Designing a minibinder against orotate phosphoribosyltransferase

This site on orotate phosphoribosyltransferase from Pseudomonadota poses a problem of mixed chemistry. Leucines and a tryptophan lie among glutamates, lysines and exposed backbone groups, so a binder has to cover nonpolar surface without stranding the polar groups beside it.

The target sequence was: MFKSHIAEDILAEHLVSHGAVSFLTEAPMRLKSGLITPIYVDNRTLTAFPDAWRDIIETMASRVAELNLEFDVVAGVEGAGVSHAAALAYRLSKPSIFVRQTAKTYGNHSRVEGASVKGKRVLIIEDHISTGLSLLSAVEALKAEGAEVTDCLAITSFGIDETTKLFKKENVVCHEMLDFSKVLDKAVEMGKLTAEEKSTLGDWLQNPWTWAARHAITPTGSEN

The starting binder, 64 residues long, was: HKSFAQLYLDLLLSIMEDHGIKDPEIVRQMEDLRDELEAQGATDDQVFEGFAPFFMRLQILSAQ

A model of the two together, with the target as the first chain:
């Protein structure tokens, strides 16, 4: 408990200080999924900061041990999950693979790159979980190749209820390294977010599907 | 093994259930779209684009 809280605080500082999280309360955007969000997360920015990235990968390694996760292969979701998965696999002396967004146009037309996963237990790694559709698509691709997939590690997640229900239906448990509420708390502490803005973002996190309609918000941009 | 179109449909159906939205015509239209997208081997981007109008409509309906 005490160590986990301290680790989350350090990770939250890394995300906020390096701009992995953008607060768009004045200019919400529409994600590719259609979700309108005042929060944009791209934890790939952390790979440019070796100390921050090391702390994230070590947290993942510690969580693997704490949860007694058993697996043969570490897989990254293309694109943002690939680097984290490779680093974790290297750290744990495990094989590293990744799951493509699209099937190959040649050969076996597989979405799985690196090695066969038939009959293997795969730990799947994602950068951030918004709606979870990309993660679930990768899980289906792995299962179609004969893999067992029961656990995902992600740096952060919005914790959307409908996403969690879909994960459960697919028999996948998702473990985020950092509770997103800690990111919001740290952002206020560091002067990046006001208490009023944090309250607005908390409202969005509780029910992201209705937030824009409830507040008559028109998105001003789209995810590229 | 579920297609990306089917996973997207499952998410939208879960949103409808949680927010008490009962509209058989919307469900039928989304199911027809899923079938069309699967038949043409749609990319993830094409699935997102195809479902965007339904997603937007459901976000509004879910507000109450």
């Amino acid at each position: 408990m005490f160590k986990s809280h301290i680790a989350e605080d350090i990770l939250a500082e890394h995300l906020v200080s390096h701009g992995a999280v953008s607060f768009l309360t004045e200019a919400p955007m529409r994600l590719k999924s259609g979700l309108i969000t005042p929060i944009y997360v791209d934890n790939r920015t952390l790979t440019a900061f070796p100390d921050a990235w090391r702390d994230i990968i070590e947290t993942m390694a510690s969580r693997v041990a704490e949860l007694n996760l058993e697996f043969d292969v570490v897989a990254g979701v293309e694109g943002a999950g690939v680097s984290h998965a490779a680093a974790l696999a290297y750290r744990l002396s495990k094989p590293s693979i990744f799951v493509r967004q699209t099937a190959k146009t040649y050969g076996n037309h597989s979405r799985v790159e690196g090695a066969s996963v038939k009959g293997k237990r795969v730990l799947i790694i994602e950068d951030h979980i918004s709606t979870g559709l990309s993660l679930l698509s990768a899980v289906e691709a792995l299962k179609a190749e004969g893999a067992e997939v029961t656990d995902c590690l992600a740096i952060t997640s919005f914790g959307i209820d409908e996403t969690t229900k879909l994960f459960k239906k697919e028999n996948v448990v998702c473990h985020e390294m950092l509770d997103f509420s800690k990111v919001l708390d740290k952002a206020v502490e560091m002067g990046k977010l006001t208490a009023e803005e944090k309250s607005t973002l908390g409202d969005w996190l509780q029910n992201p599907w209705t937030w824009a309609a409830r507040h008559a918000i028109t998105p001003t941009g789209s995810e590229n | 093994h579920k297609s990306f179109a089917q996973l997207y449909l499952d998410l939208l159906l879960s949103i409808m259930e949680d927010h008490g939205i009962k509209d058989p015509e919307i469900v039928r239209q989304m199911e027809d779209l899923r079938d069309e997208l699967e038949a043409q081997g749609a990319t993830d981007d094409q699935v997102f684009e195809g479902f965007a109008p339904f997603f937007m409509r459901l976000q509004i309906l879910s507000a109450q």

All structures and binding changes here were computed for each variant, not measured.

At the start, the binder met the target with its N-terminal loop and its first and third helices. Each candidate made one change to the template, meaning the best design up to that point, and was compared with it.

The predicted affinity for S62A improved. Binder Ser62, in the third helix, only grazed target Thr210, and alanine did the same, so the contacts did not explain the gain. Alanine favors helical structure more than serine does and may have steadied this end of the helix. The change entered the template.

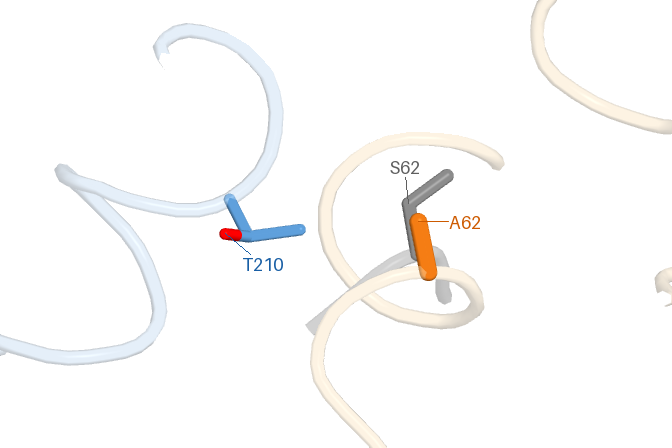
S62A is shown beside target Thr210, with the old side chain in gray, the new one in orange and the target in blue. Only one of the repeated predictions is pictured each time, with dashes for its possible hydrogen bonds; only those that persist from model to model count as bonds in the text.

Carrying D18K, the binder was predicted to bind like the template. Asp18, in its first helix, formed a salt bridge with target Lys165 but lay against the like charge of target Glu162. Lysine paired with Glu162 instead and reached target Trp209. Binder His19 gained contact with target Thr210, while binder Leu11 and Ile15 lost theirs with Glu162. Trading one salt bridge for another apparently brought no net benefit, and Asp18 stayed.

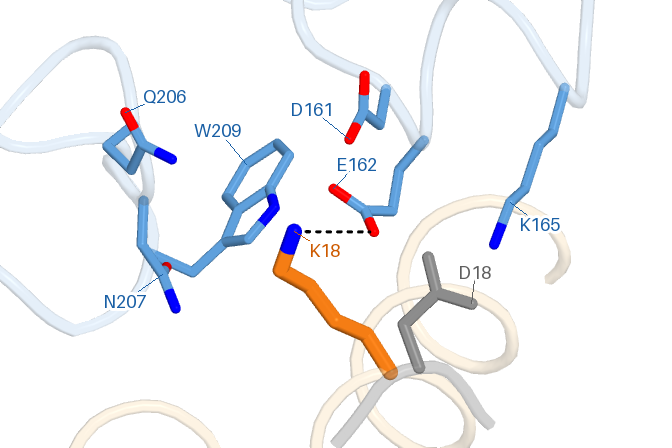
D18K is shown with target residues including Glu162, Lys165 and Trp209.

Consider D45L, which tended to leave predicted binding alone. Binder Asp45, in the third helix, made a salt bridge with target Lys32, whereas leucine found no lasting partner. Ion pairs near solvent often contribute little because water competes for both charges, which may have been the case here. The template kept its aspartate.

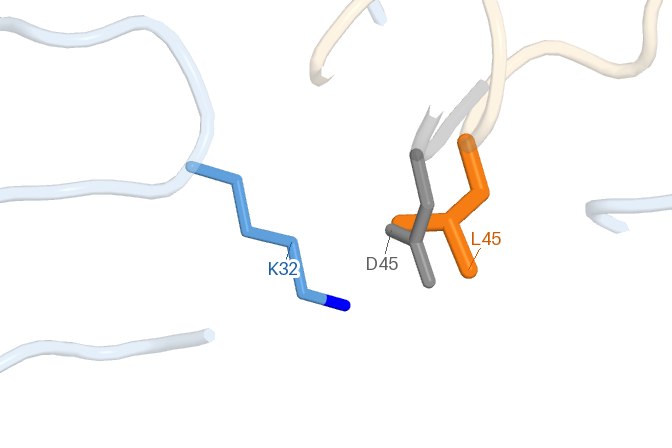
D45L is shown with target Lys32.

Under L7W, the computed affinity moved sharply downward. Binder Leu7, in the first helix, rested against target Leu136 and Ser137. Tryptophan kept Leu136 but exchanged Ser137 for target Glu170. Nearby, binder Lys2 lost its packing against target Glu140 and its salt bridge with Glu170, while binder His1 came against Glu140. The indole was probably too bulky for this space and displaced the N-terminal loop. Leu7 was retained.

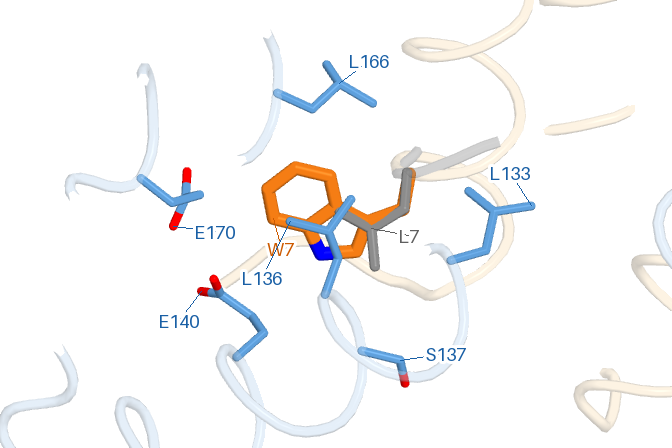
L7W is shown with target residues including Leu136, Ser137, Glu140 and Glu170.

For S14I, the modelled affinity improved. Binder Ser14, in the first helix, touched only target Glu162. Isoleucine kept that contact and extended to target Lys165 and Leu166, while binder Leu7 gained contact with target Glu170 and binder Asp18 settled against Lys165. Glutamate and lysine have nonpolar stems beneath their charged tips, and isoleucine plausibly covered these together with the leucine. S14I joined S62A in the template.

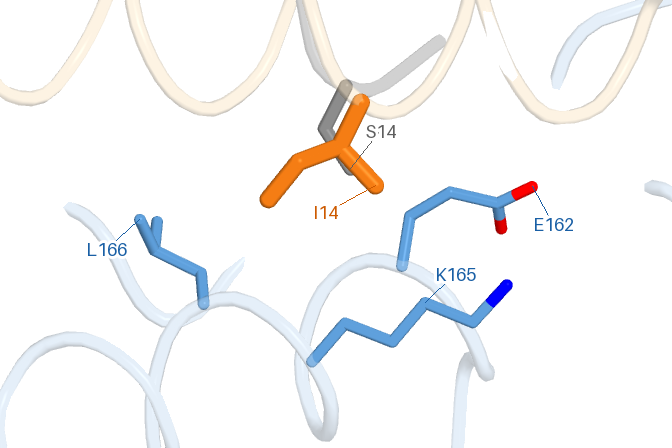
S14I is shown with target Glu162, Lys165 and Leu166.

With F48Y, the binder was expected to bind about as well as the template. Phe48, in its third helix, lay against target Lys32 and Ser33, as did tyrosine. The added hydroxyl gained no hydrogen bond to the target, so the two rings seemed to do the same job. Phenylalanine stayed.

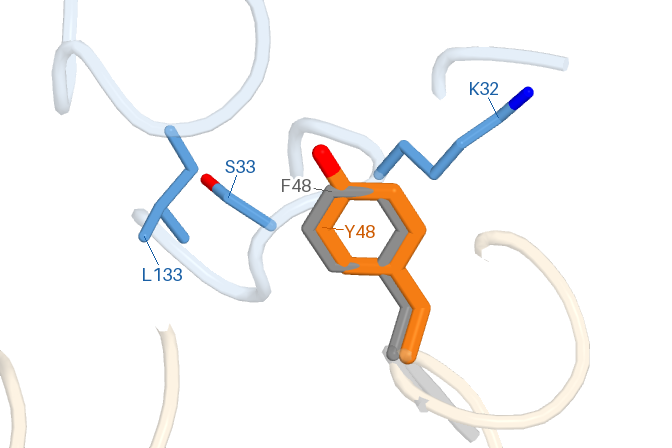
F48Y is shown with target Lys32, Ser33 and Leu133.

Take F4M, which left computed binding much as it was. Binder Phe4, in the first helix, covered target Leu133 and Ser137. Methionine held only Leu133, but binder Leu7 picked up Ser137. A flexible nonpolar chain, helped by its neighbor, could apparently stand in for the ring. The change was not adopted.

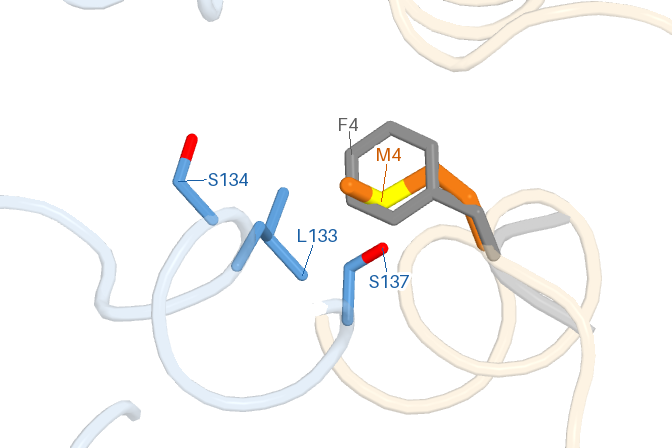
F4M is shown with target Leu133, Ser134 and Ser137.

Under Q59L, the predicted affinity hardly moved. Binder Gln59, in the third helix, brushed target Ile36, Trp209, Thr210 and Ala213. Leucine made firmer contact with Trp209 alone, and binder Leu7 gained target Ser137. Closer nonpolar packing may simply have balanced the loss of a light, broad touch. Gln59 remained.

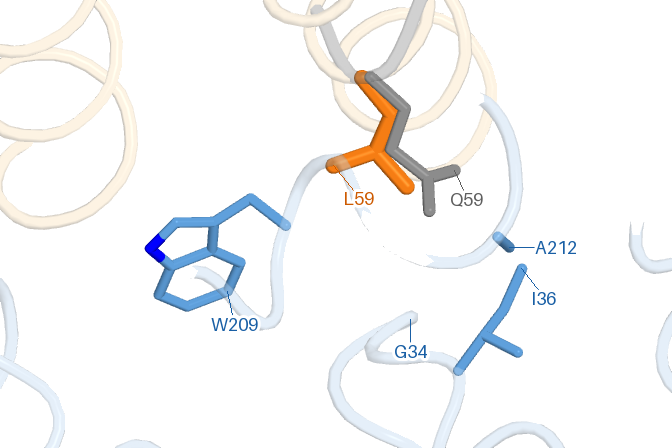
Q59L is shown with target Gly34, Ile36, Trp209 and Ala212.

The expected affinity for H19M was essentially unaltered. Binder His19, in the first helix, leaned on target Trp209, and methionine reached target Thr210 as well. Binder Tyr8 gained packing against target Ser33, while binder His1 lost its hydrogen bond to the backbone of target Lys143. The wider contact brought no evident advantage, and His19 was kept.

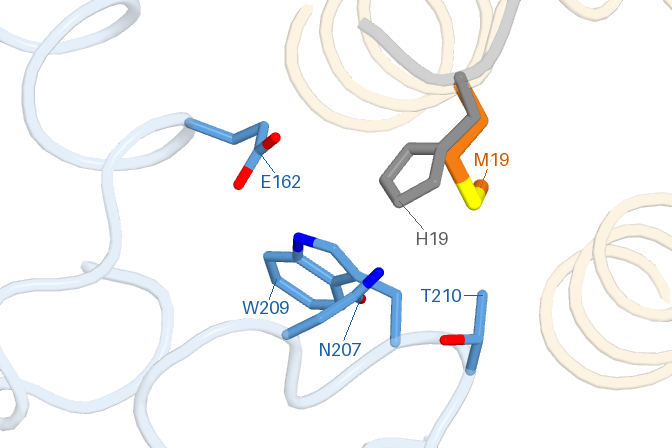
H19M is shown with target Glu162, Asn207, Trp209 and Thr210.

Carrying F55Q, the binder matched the template in modelled binding. Phe55, in its third helix, lay across target Gly34, Leu35 and Trp209. Glutamine kept only Gly34 but hydrogen-bonded to its backbone, as binder Gln59 now did too. These polar bonds probably made up for the lost aromatic packing. The template was left as it was.

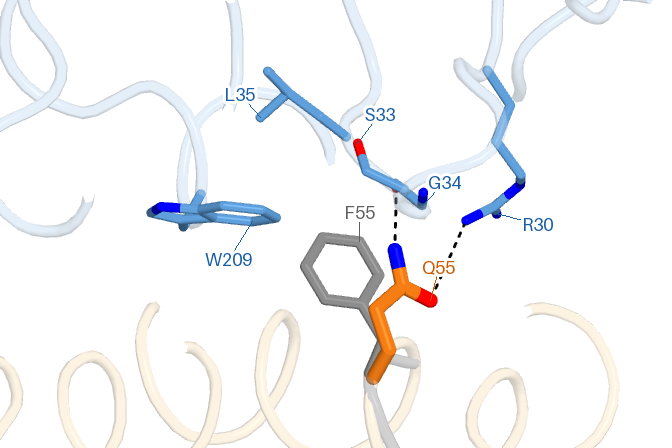
F55Q is shown with target residues including Gly34, Leu35 and Trp209.

Consider F48Q, which had little effect on predicted binding. Where binder Phe48 had rested against target Lys32 and Ser33, glutamine touched Lys32 and hydrogen-bonded to the backbone of Ser33. Binder Gln59 again gained a bond to the backbone of target Gly34. Together with F48Y, this suggested that either a ring or an amide could serve here. Phe48 was carried forward.

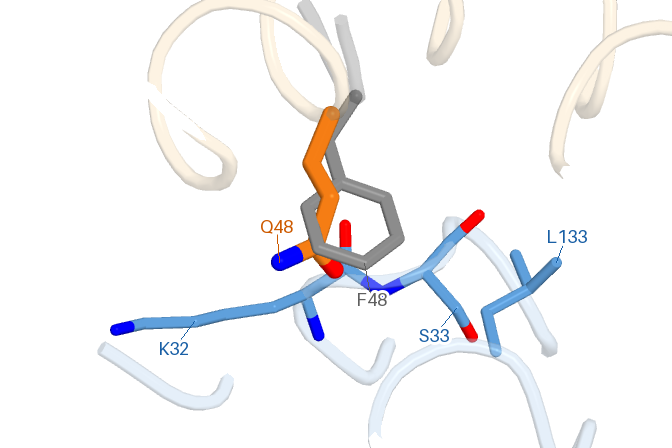
F48Q is shown with target Lys32, Ser33 and Leu133.

Under H1M, the computed affinity held steady. His1, in the binder's N-terminal loop, touched target Lys143 and Ala144 and hydrogen-bonded to the backbone of Lys143. Methionine preserved the packing without the bond. Chain ends are often mobile, which may be why that bond counted for little. His1 stayed.

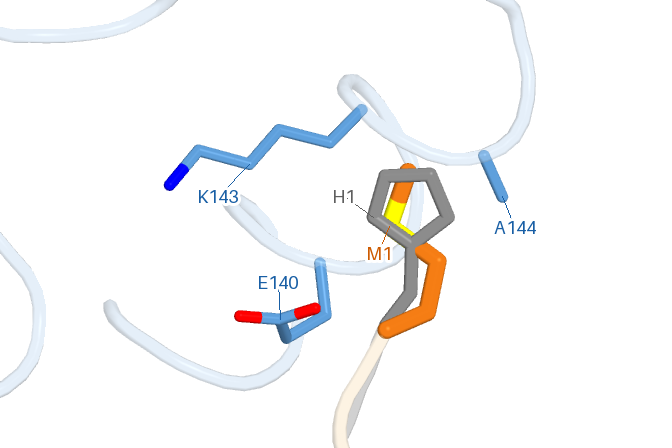
H1M is shown with target Glu140, Lys143 and Ala144.

The predicted affinity for D23S was about the same as the template's. Neither aspartate nor serine at this binder loop position engaged the target consistently. The bond from binder His1 to the backbone of target Lys143 disappeared, again without apparent cost. The change was set aside.

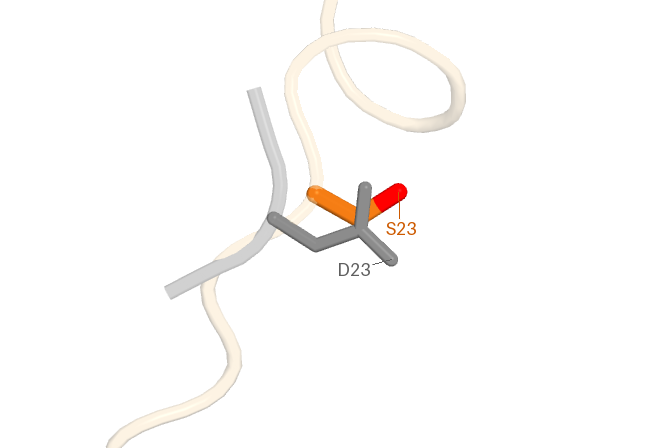
D23S is shown, with no target residue near enough to be drawn.

Bearing K2S, the binder was modelled to bind much like the template. Lys2, in its N-terminal loop, lay against target Glu140 and Glu170 and formed a salt bridge with the latter, but also sat near the like charge of target Lys169. Serine retained only the hydrogen bond from its own backbone to Glu140. Losing an attraction and a repulsion together may have evened out. The result also suggested that the lost salt bridge alone did not account for the large predicted drop with L7W. Lys2 remained.

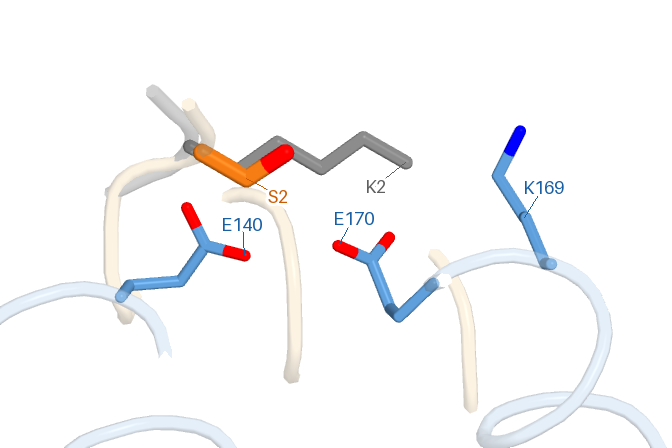
K2S is shown with target Glu140, Lys169 and Glu170.

Take I15K, which worsened predicted binding. Binder Ile15, in the first helix, sat against target Glu162 and Trp209. Lysine touched the same residues but formed no salt bridge with the glutamate. Binder Asp18 lost its packing against Glu162 and binder Asp44 its hydrogen bond to target Ser137, although binder Leu7 gained contact with that serine. A likely cost was the partial burial of a charge without a partner. Ile15 was retained.

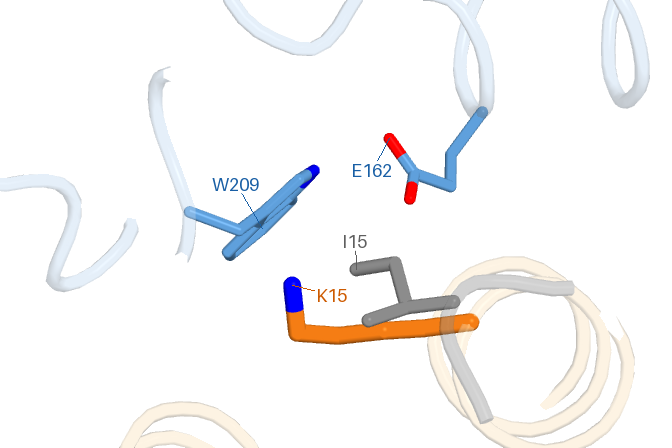
I15K is shown with target Glu162 and Trp209.

Under L12A, the modelled affinity moved upward. Neither leucine nor alanine at this position in the binder's first helix made lasting contact with the target, so the effect was presumably indirect. Binder Tyr8 gained packing against target Ser33, binder His19 hydrogen-bonded to target Glu162, and binder Thr43 reached target Thr102. Meanwhile, binder His1 lost its bond to target Lys143, and binder Phe55 left target Leu35. The smaller side chain may have let the helices settle differently against the site. The change was kept.

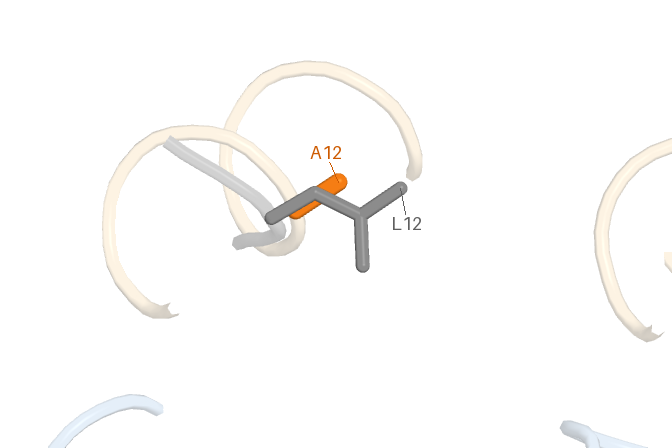
L12A is shown, with no target residue near enough to be drawn.

The best design overall was therefore L12A+S14I+S62A. It was predicted to bind far better than the starting binder, and its interface was modelled with confidence.

Its sequence was: HKSFAQLYLDLALIIMEDHGIKDPEIVRQMEDLRDELEAQGATDDQVFEGFAPFFMRLQILAAQ

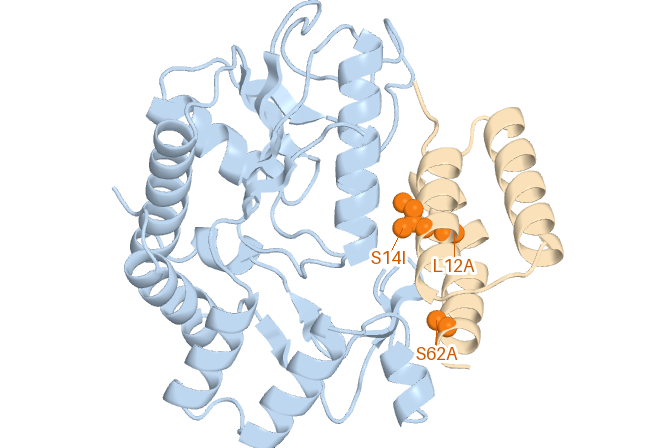
The whole final complex is shown with the target in pale blue, the binder in pale orange and the side chains of L12A+S14I+S62A as orange spheres.

Taken together, the predictions favored a nonpolar face on the binder's first helix. Phe4, Leu7, Leu11, Ile14 and Ile15 covered target Leu133, Leu136, Leu166, Trp209 and the neighboring Glu162 and Lys165, while binder Tyr8 bonded to the backbone of target Ser33. Position 4 accepted phenylalanine or methionine, position 7 strongly preferred leucine to tryptophan, and isoleucine was the better residue tried at both 14 and 15. Tyr8 and Leu11 were never varied, so their importance rested on contacts alone. Alanine was favored at binder positions 12 and 62, which had little or no direct contact.

The third helix was more permissive. Along target Lys32 to Ile36, binder positions 48 and 55 each accepted either an aromatic ring or a glutamine that bonded to the backbone. Individual changes to the salt bridges at binder positions 2, 18 and 45 made little predicted difference. What the predictions favored was well-fitted nonpolar packing along the first helix, avoiding the bulk of tryptophan at position 7 and the charge of lysine at position 15.